# Editing a nanobody against universal stress protein

The target is universal stress protein: MYTILAPLDNDVDRATNQREFISELPSDPADVRIVLTHILEAAEREAPESMQRPDRVQTVKDVKADLEAEGYDVDVVEASTPPAEGILDLTNEVDSDLVVMGGRKRSPAGKALFGSVTQSVILDSEVPVVVAGDESRE

The starting nanobody, numbered sequentially along its chain: QVQLAESGGGLVQPGGSLRLSCSASGGDFTDYTMGWYRQAPGKQRELVASIVSSSVGYTNYADSVKGRFTISRDNVEKRVYLEMNNLKPEDTAVYYCNANDTDDNYWGQGTQVTVSS

This is the structural model for those sequences.
Amino acid sequence: MYTILAPLDNDVDRATNQREFISELPSDPADVRIVLTHILEAAEREAPESMQRPDRVQTVKDVKADLEAEGYDVDVVEASTPPAEGILDLTNEVDSDLVVMGGRKRSPAGKALFGSVTQSVILDSEVPVVVAGDESRE
Amino acid sequence: QVQLAESGGGLVQPGGSLRLSCSASGGDFTDYTMGWYRQAPGKQRELVASIVSSSVGYTNYADSVKGRFTISRDNVEKRVYLEMNNLKPEDTAVYYCNANDTDDNYWGQGTQVTVSS
Repeated sequence: MYTILAPLDNDVDRATNQREFISELPSDPADVRIVLTHILEAAEREAPESMQRPDRVQTVKDVKADLEAEGYDVDVVEASTPPAEGILDLTNEVDSDLVVMGGRKRSPAGKALFGSVTQSVILDSEVPVVVAGDESRE
Repeated sequence: QVQLAESGGGLVQPGGSLRLSCSASGGDFTDYTMGWYRQAPGKQRELVASIVSSSVGYTNYADSVKGRFTISRDNVEKRVYLEMNNLKPEDTAVYYCNANDTDDNYWGQGTQVTVSS
């Protein structure tokens, strides 16, 4: 069983890019387990903990539903804060083989356009990290 | 670096309406979740409404304002709005525009809304 961790923020376009990357892998969905989590935005981290759960997040709900409809086994798991450390800890906790992050879709010149959470995950991850962009739709 | 400027606050009678506007400059406006927060005297700042950065534009509202307030954004003009209808005295607060993502958190200076007879 191959396990993919896909942390999602609130941006629907980035979340769609992550889902499409997973959907386009040359693999049988029955051989892949997907773990989704939410990357809390700065203002969300100031809210009460009950409002921070990933199963309440619209992008997480939509991606989960779409991937399950394609035959993937999908779990939603909460990551600790701060977000980069939480993602790295979760990668180990679920024995992830791959982390799929969302990227900005506006840079066809090959320039990596991603924030500090993604940069930290790339630098410190012990497993491969993909940054999914719009160009994966080609 | 994003700078936010609110306008449209004022004094209104209960049951009245106001439209708040927030203009953004600097940065890439479309990268941020935009929101309106409010803070009444002696209370913590609380979320009123938010609208995500994507083309789909999912919204979230505090329970106390659902059905009365509507958030929207104009990505071309780099503005976010809050239509406030059927205003109540408990809506009295300073209203702040917010732009945030996982790393950045920008606030305006606020605009006062007072609902009073």

All structures and binding effects here are computed predictions, with nothing measured in a lab.

## CDR3 and the neighboring loops

Q: Would Y58N/N105G be predicted to hurt the binder's grip?

A: Yes, badly. In the starting design, CDR2's Y58 rests against target V12 and Q58 and hydrogen-bonds to target D62, while CDR3's N105 touches target A42. Both side chains shrink, and the mutant has no reliable docked position. Either loss could be responsible.

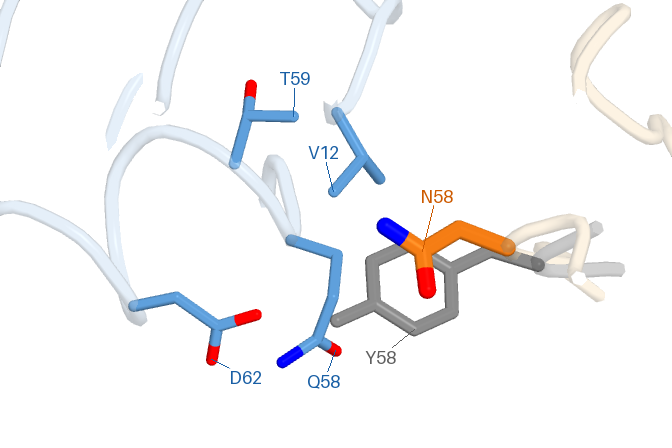
Y58N beside target V12, Q58, T59 and D62, with the old side chain gray, the new one orange and target residues blue. Here and below, any dashes link polar atoms that lie close in one sampled model; the text goes by what most predictions agree on, which may be fewer bonds.

Q: Does D28Y/N100D improve predicted binding, or is it a liability?

A: It's a serious liability. D28 in CDR1 has no stable contact, but CDR3's N100 hydrogen-bonds to the backbone of target A42 and A43. The mutant cannot be placed with confidence. Aspartate may be unwelcome beside target E41 and E44, though the edits aren't separated.

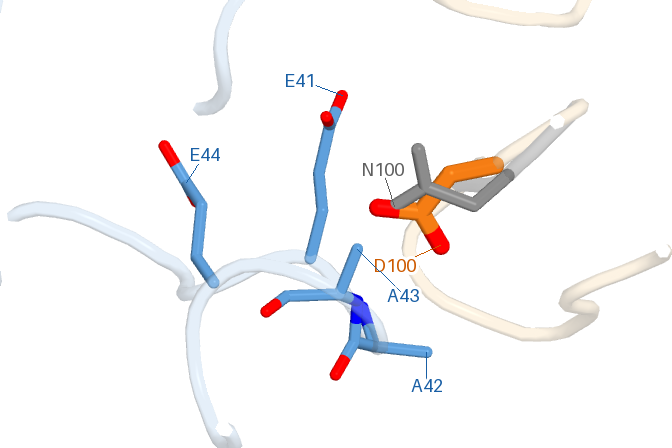
N100D, laid onto the earlier design's pose, near target E41, A42, A43 and E44.

Q: If you tried D103L, what would you anticipate for binding?

A: A steep predicted decline. CDR3's D103 hydrogen-bonds to the side chain and backbone of target S116. Leucine's side chain can do neither, and the docking becomes uncertain, suggesting that this polar contact is an anchor.

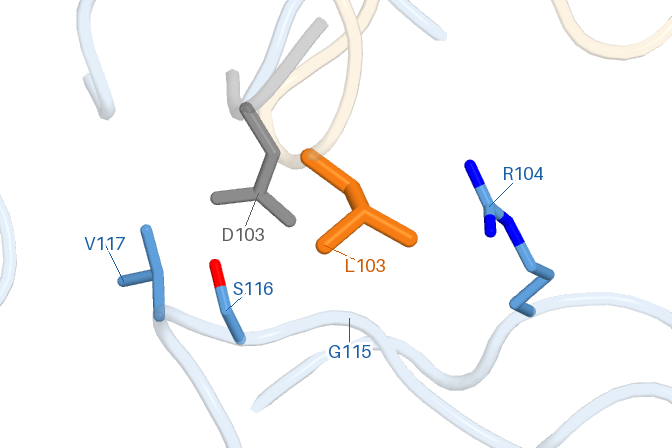
D103L near target R104, G115, S116 and V117.

Q: In short, what is the expected effect of N100S?

A: It is expected to enhance binding, and this mutant becomes the working design. Serine keeps asparagine's hydrogen bonds to the backbone of target A42 and A43 and still sits against A43. The unchanged contacts don't explain the gain, though a smaller polar group may fit more easily.

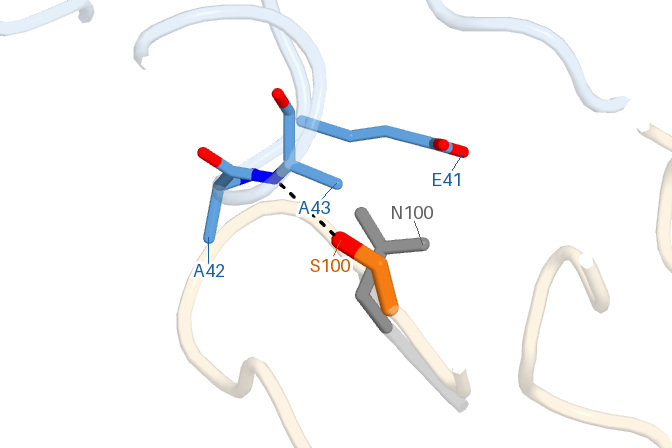
N100S beside target E41, A42 and A43.

Q: True or false: T102E is predicted to bind less tightly than the working design.

A: False; predicted binding is roughly equal. CDR3's residue 102 keeps its backbone hydrogen bond to target R45. Glutamate also reaches target G115 and V117 and bonds to the backbone of S116, but the binder's S100 loses its bond to target A42. These changes may cancel, and the working design keeps T102.

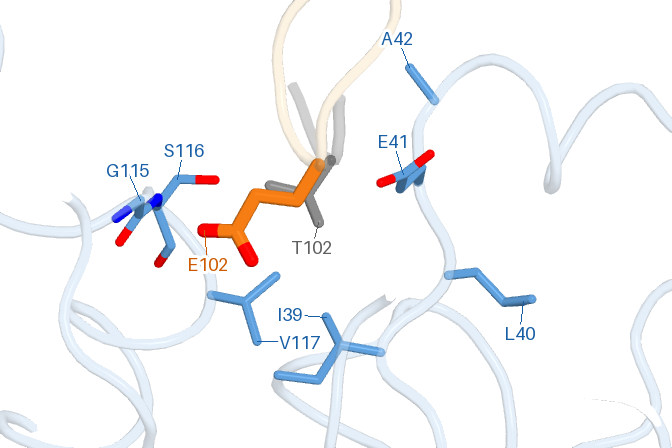
T102E among target I39, E41, A42, G115, S116 and V117.

Q: Would D101H/D104M be expected to weaken binding?

A: Yes, severely. CDR3's D101 forms a backbone-to-backbone hydrogen bond with target A42, which the binder's D104 only grazes. Replacing both removes negative charge from the loop and leaves no dependable model of the complex. Neither edit can be blamed alone.

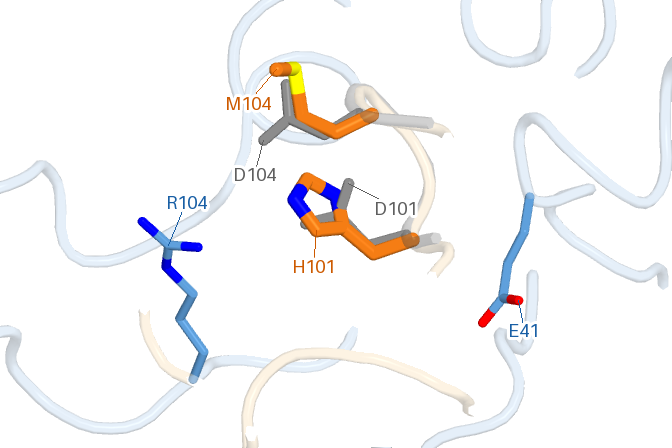
D101H/D104M, with target E41 and R104.

Q: Is D101K a predicted improvement or a liability?

A: A liability. The backbone bond to target A42 survives, but lysine puts a positive charge near target R104, and repulsion is a plausible cause. The binder's S100 and D103 also lose bonds to the backbone of target A42 and S116, respectively. New contacts, including salt bridges from the binder's D28 and D31 to target K111, don't compensate.

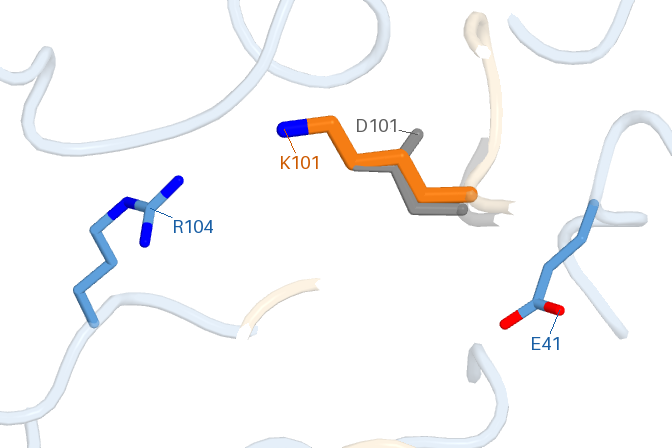
D101K near target E41 and R104.

## Around target residues D9 to D13

Q: If you tried S54G/V56I in CDR2, what would you expect?

A: An improvement in predicted binding, and both edits join the working design. S54 lies against target D11 and V12, whereas G54 hydrogen-bonds to D11 through its backbone. Isoleucine at 56 touches target V12, as valine does. Glycine's flexibility may let the loop settle closer, but the credit belongs to the pair.

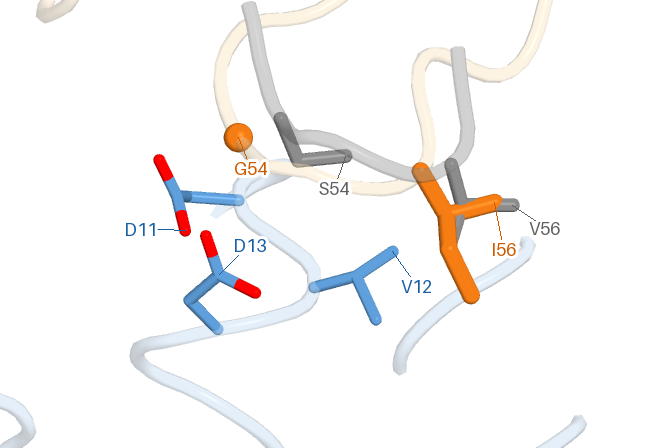
S54G/V56I beside target D11, V12 and D13.

Q: Briefly, what is the expected effect of D28N/T102E?

A: It should enhance binding, and both edits are carried forward. The binder's D28 just brushes target K111, and N28 has no lasting contact. At 102, glutamate gives up threonine's contact with target I39 but keeps the backbone bond to R45. It also leans on target V117 and hydrogen-bonds to the backbone of S116 and V117, despite approaching the negative D9.

T102E alone is neutral in the earlier working design, so the gain may depend on D28N or the intervening CDR2 edits.

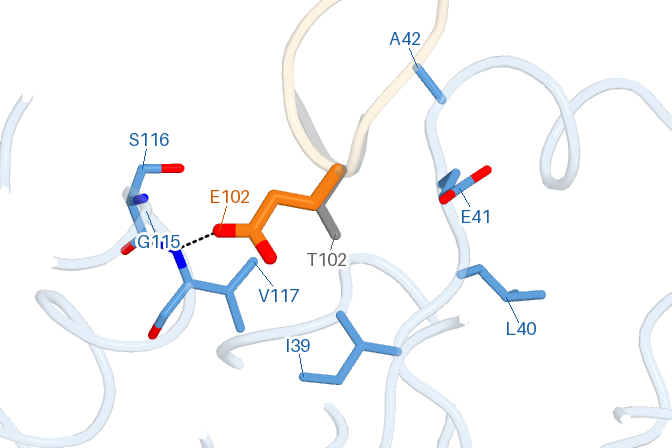
T102E among target I39, L40, E41, G115, S116 and V117.

Q: True or false: V52T loosens the predicted grip.

A: False; it is predicted to bind more tightly and becomes the working design. Both side chains at this CDR2 position sit against target N10. Threonine is about valine's size, and its hydroxyl may suit that polar neighbor better. Elsewhere, the binder's Y58 gains contact with target T59, while its I56 leaves target V12.

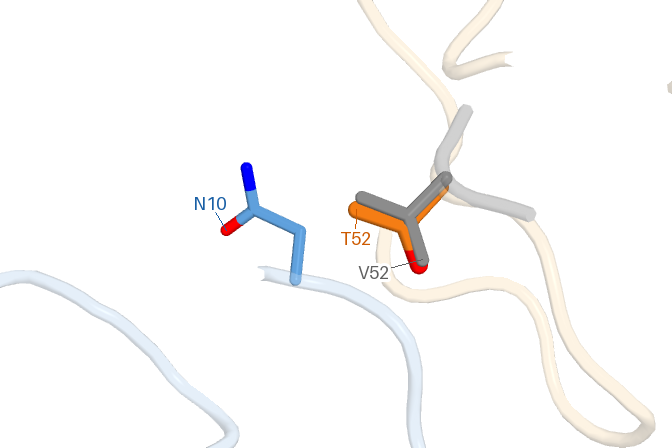
V52T beside target N10.

Q: Would T52F hurt modelled binding?

A: Yes, it would weaken it. Phenylalanine still touches target N10, so the contacts offer no clear explanation. Taken together, valine, threonine and phenylalanine suggest that this spot prefers something small and polar.

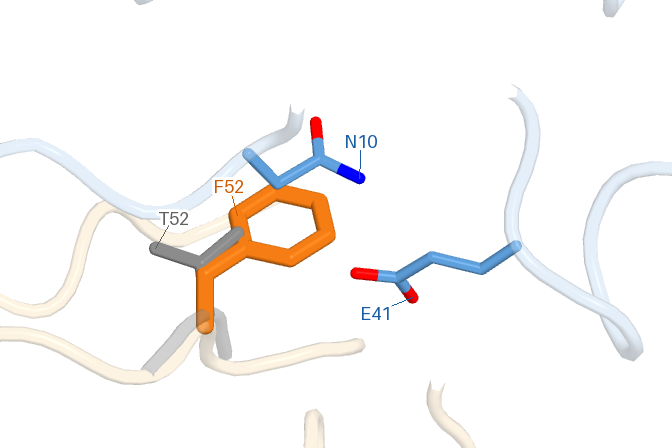
T52F near target N10 and E41.

## The target's helices and their adjoining loops

Q: Does E102Y help predicted binding, or is it a liability?

A: It's a major liability. Tyrosine removes the charge clash with target D9, touches D9, I39 and V117, and keeps the backbone bond to R45. However, glutamate's bonds to the backbone of target S116 and V117 vanish, and the binder's S100 loses its snug fit against target A43. Threonine also lacks those bonds and is tolerated, so the ring's bulk probably contributes.

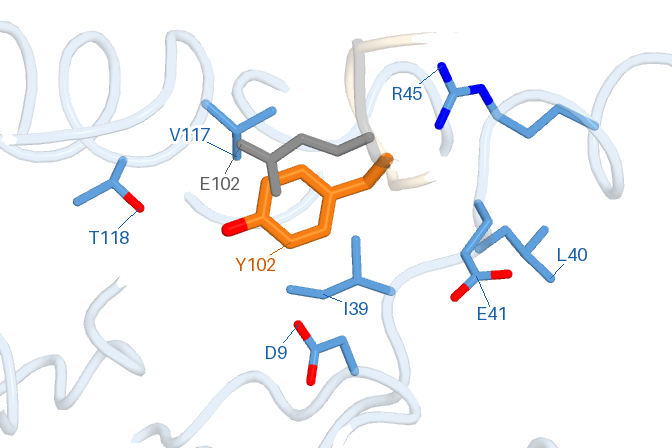
E102Y among target D9, I39, E41, R45, V117 and T118.

Q: What would you anticipate from T33R/D103W?

A: A large decline in predicted binding. CDR1's T33 hydrogen-bonds to target E41, whereas arginine merely rests against it, despite the opposite charge. W103 covers target S116 and V117 and still bonds to the S116 side chain, but loses aspartate's bond to its backbone. The binder's E102 also lets go of the target V117 backbone. The result echoes D103L, although T33R may share the blame.

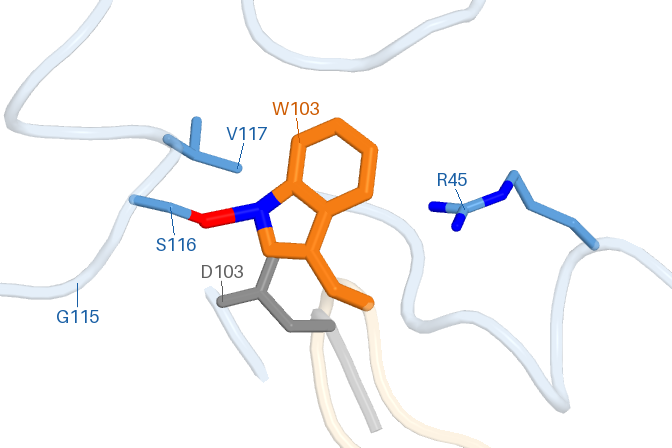
D103W near target R45, G115, S116 and V117.

Q: In a sentence, what is the expected effect of G54D/Y58H?

A: It is expected to diminish binding greatly. The binder's D54 gains a bond to the backbone of target V12, but brings negative charge up to D11 and loses glycine's bond there. Histidine at 58 keeps only target Q58, surrendering tyrosine's contacts with V12 and T59 and its hydrogen bond to D62. The binder also loses its D31 salt bridge to target R104 and its S53 bond to target D11. Either edit could drive the decline.

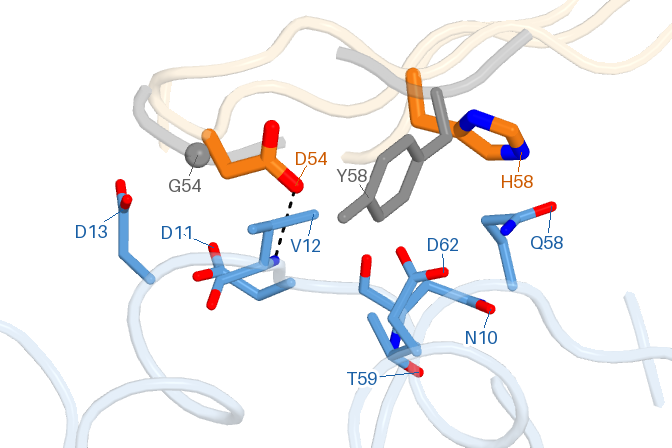
G54D/Y58H with target N10, D11, V12, D13, Q58, T59 and D62.

Q: True or false: S100Y is predicted to bind less tightly than the working design.

A: True. Tyrosine spreads over target E41, A43 and E44 but gives up serine's hydrogen bond to the A43 backbone, and the binder's N105 loses touch with target A42. Even with small gains elsewhere, broader contact seems a poor trade for a compact hydrogen-bonding group.

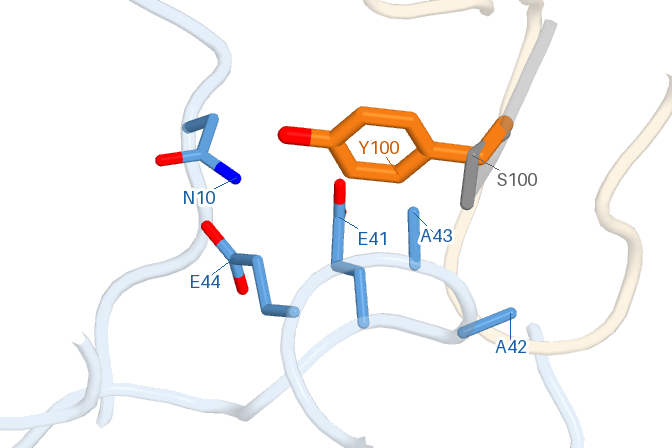
S100Y near target N10, E41, A42, A43 and E44.

Q: Would N105D be predicted to hurt the binder's grip?

A: Yes, sharply. In the working design, N105 lies against target A42 and A43 and hydrogen-bonds to E46. Aspartate keeps only the A42 contact, and the binder's Y58 slips off target T59. Swapping a hydrogen-bond donor for a negative charge beside a glutamate is the likely problem.

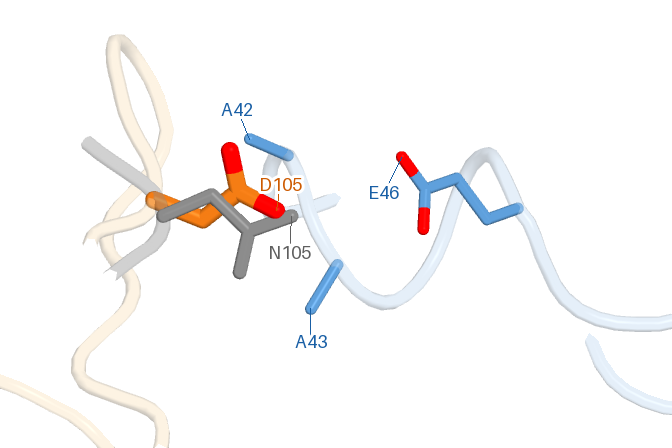
N105D beside target A42, A43 and E46.

## What this target wants

The best design carries D28N/V52T/S54G/V56I/N100S/T102E. Its interface is confidently modelled, and it is predicted to bind far better than the starting nanobody.

Its sequence: QVQLAESGGGLVQPGGSLRLSCSASGGNFTDYTMGWYRQAPGKQRELVASITSGSIGYTNYADSVKGRFTISRDNVEKRVYLEMNNLKPEDTAVYYCNASDEDDNYWGQGTQVTVSS

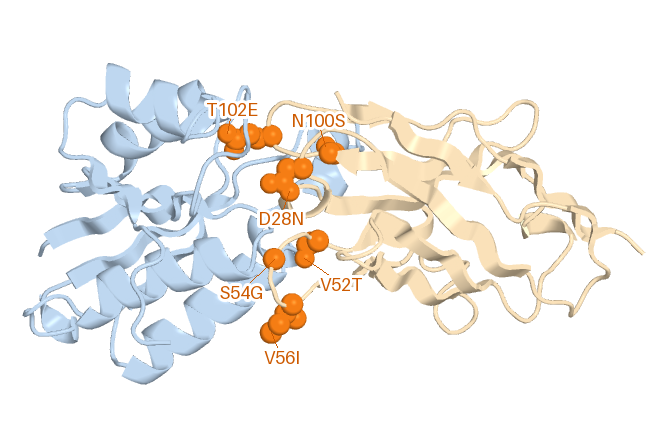
The final complex, with the target pale blue, the binder pale orange and side chains that differ from the start as orange spheres.

In CDR3, the predictions favor polar side chains that meet the target's backbone: a small serine at 100 for A43, glutamate at 102 (alongside N28) for S116 and V117, and aspartate at 103 for S116. They also favor an acidic residue at 101, where aspartate forms a salt bridge with target R104 in the final design, and a neutral donor at 105 for target E46.

In CDR2, they favor a small polar T52 against target N10, and G54 together with I56. The binder's S53 and S55 hydrogen-bond to target D11 and D13, and its Y58 spans target V12, Q58, T59 and D62. In CDR1, D31 pairs with target R104 and T33 bonds to target E41.

The predictions argue against aromatic bulk at binder positions 52, 100 and 102, leucine at 103, positive charge at 101 and negative charge at 105. Aspartate at 54 or 100 and smaller residues at 58 also look risky, though those edits appear only in pairs.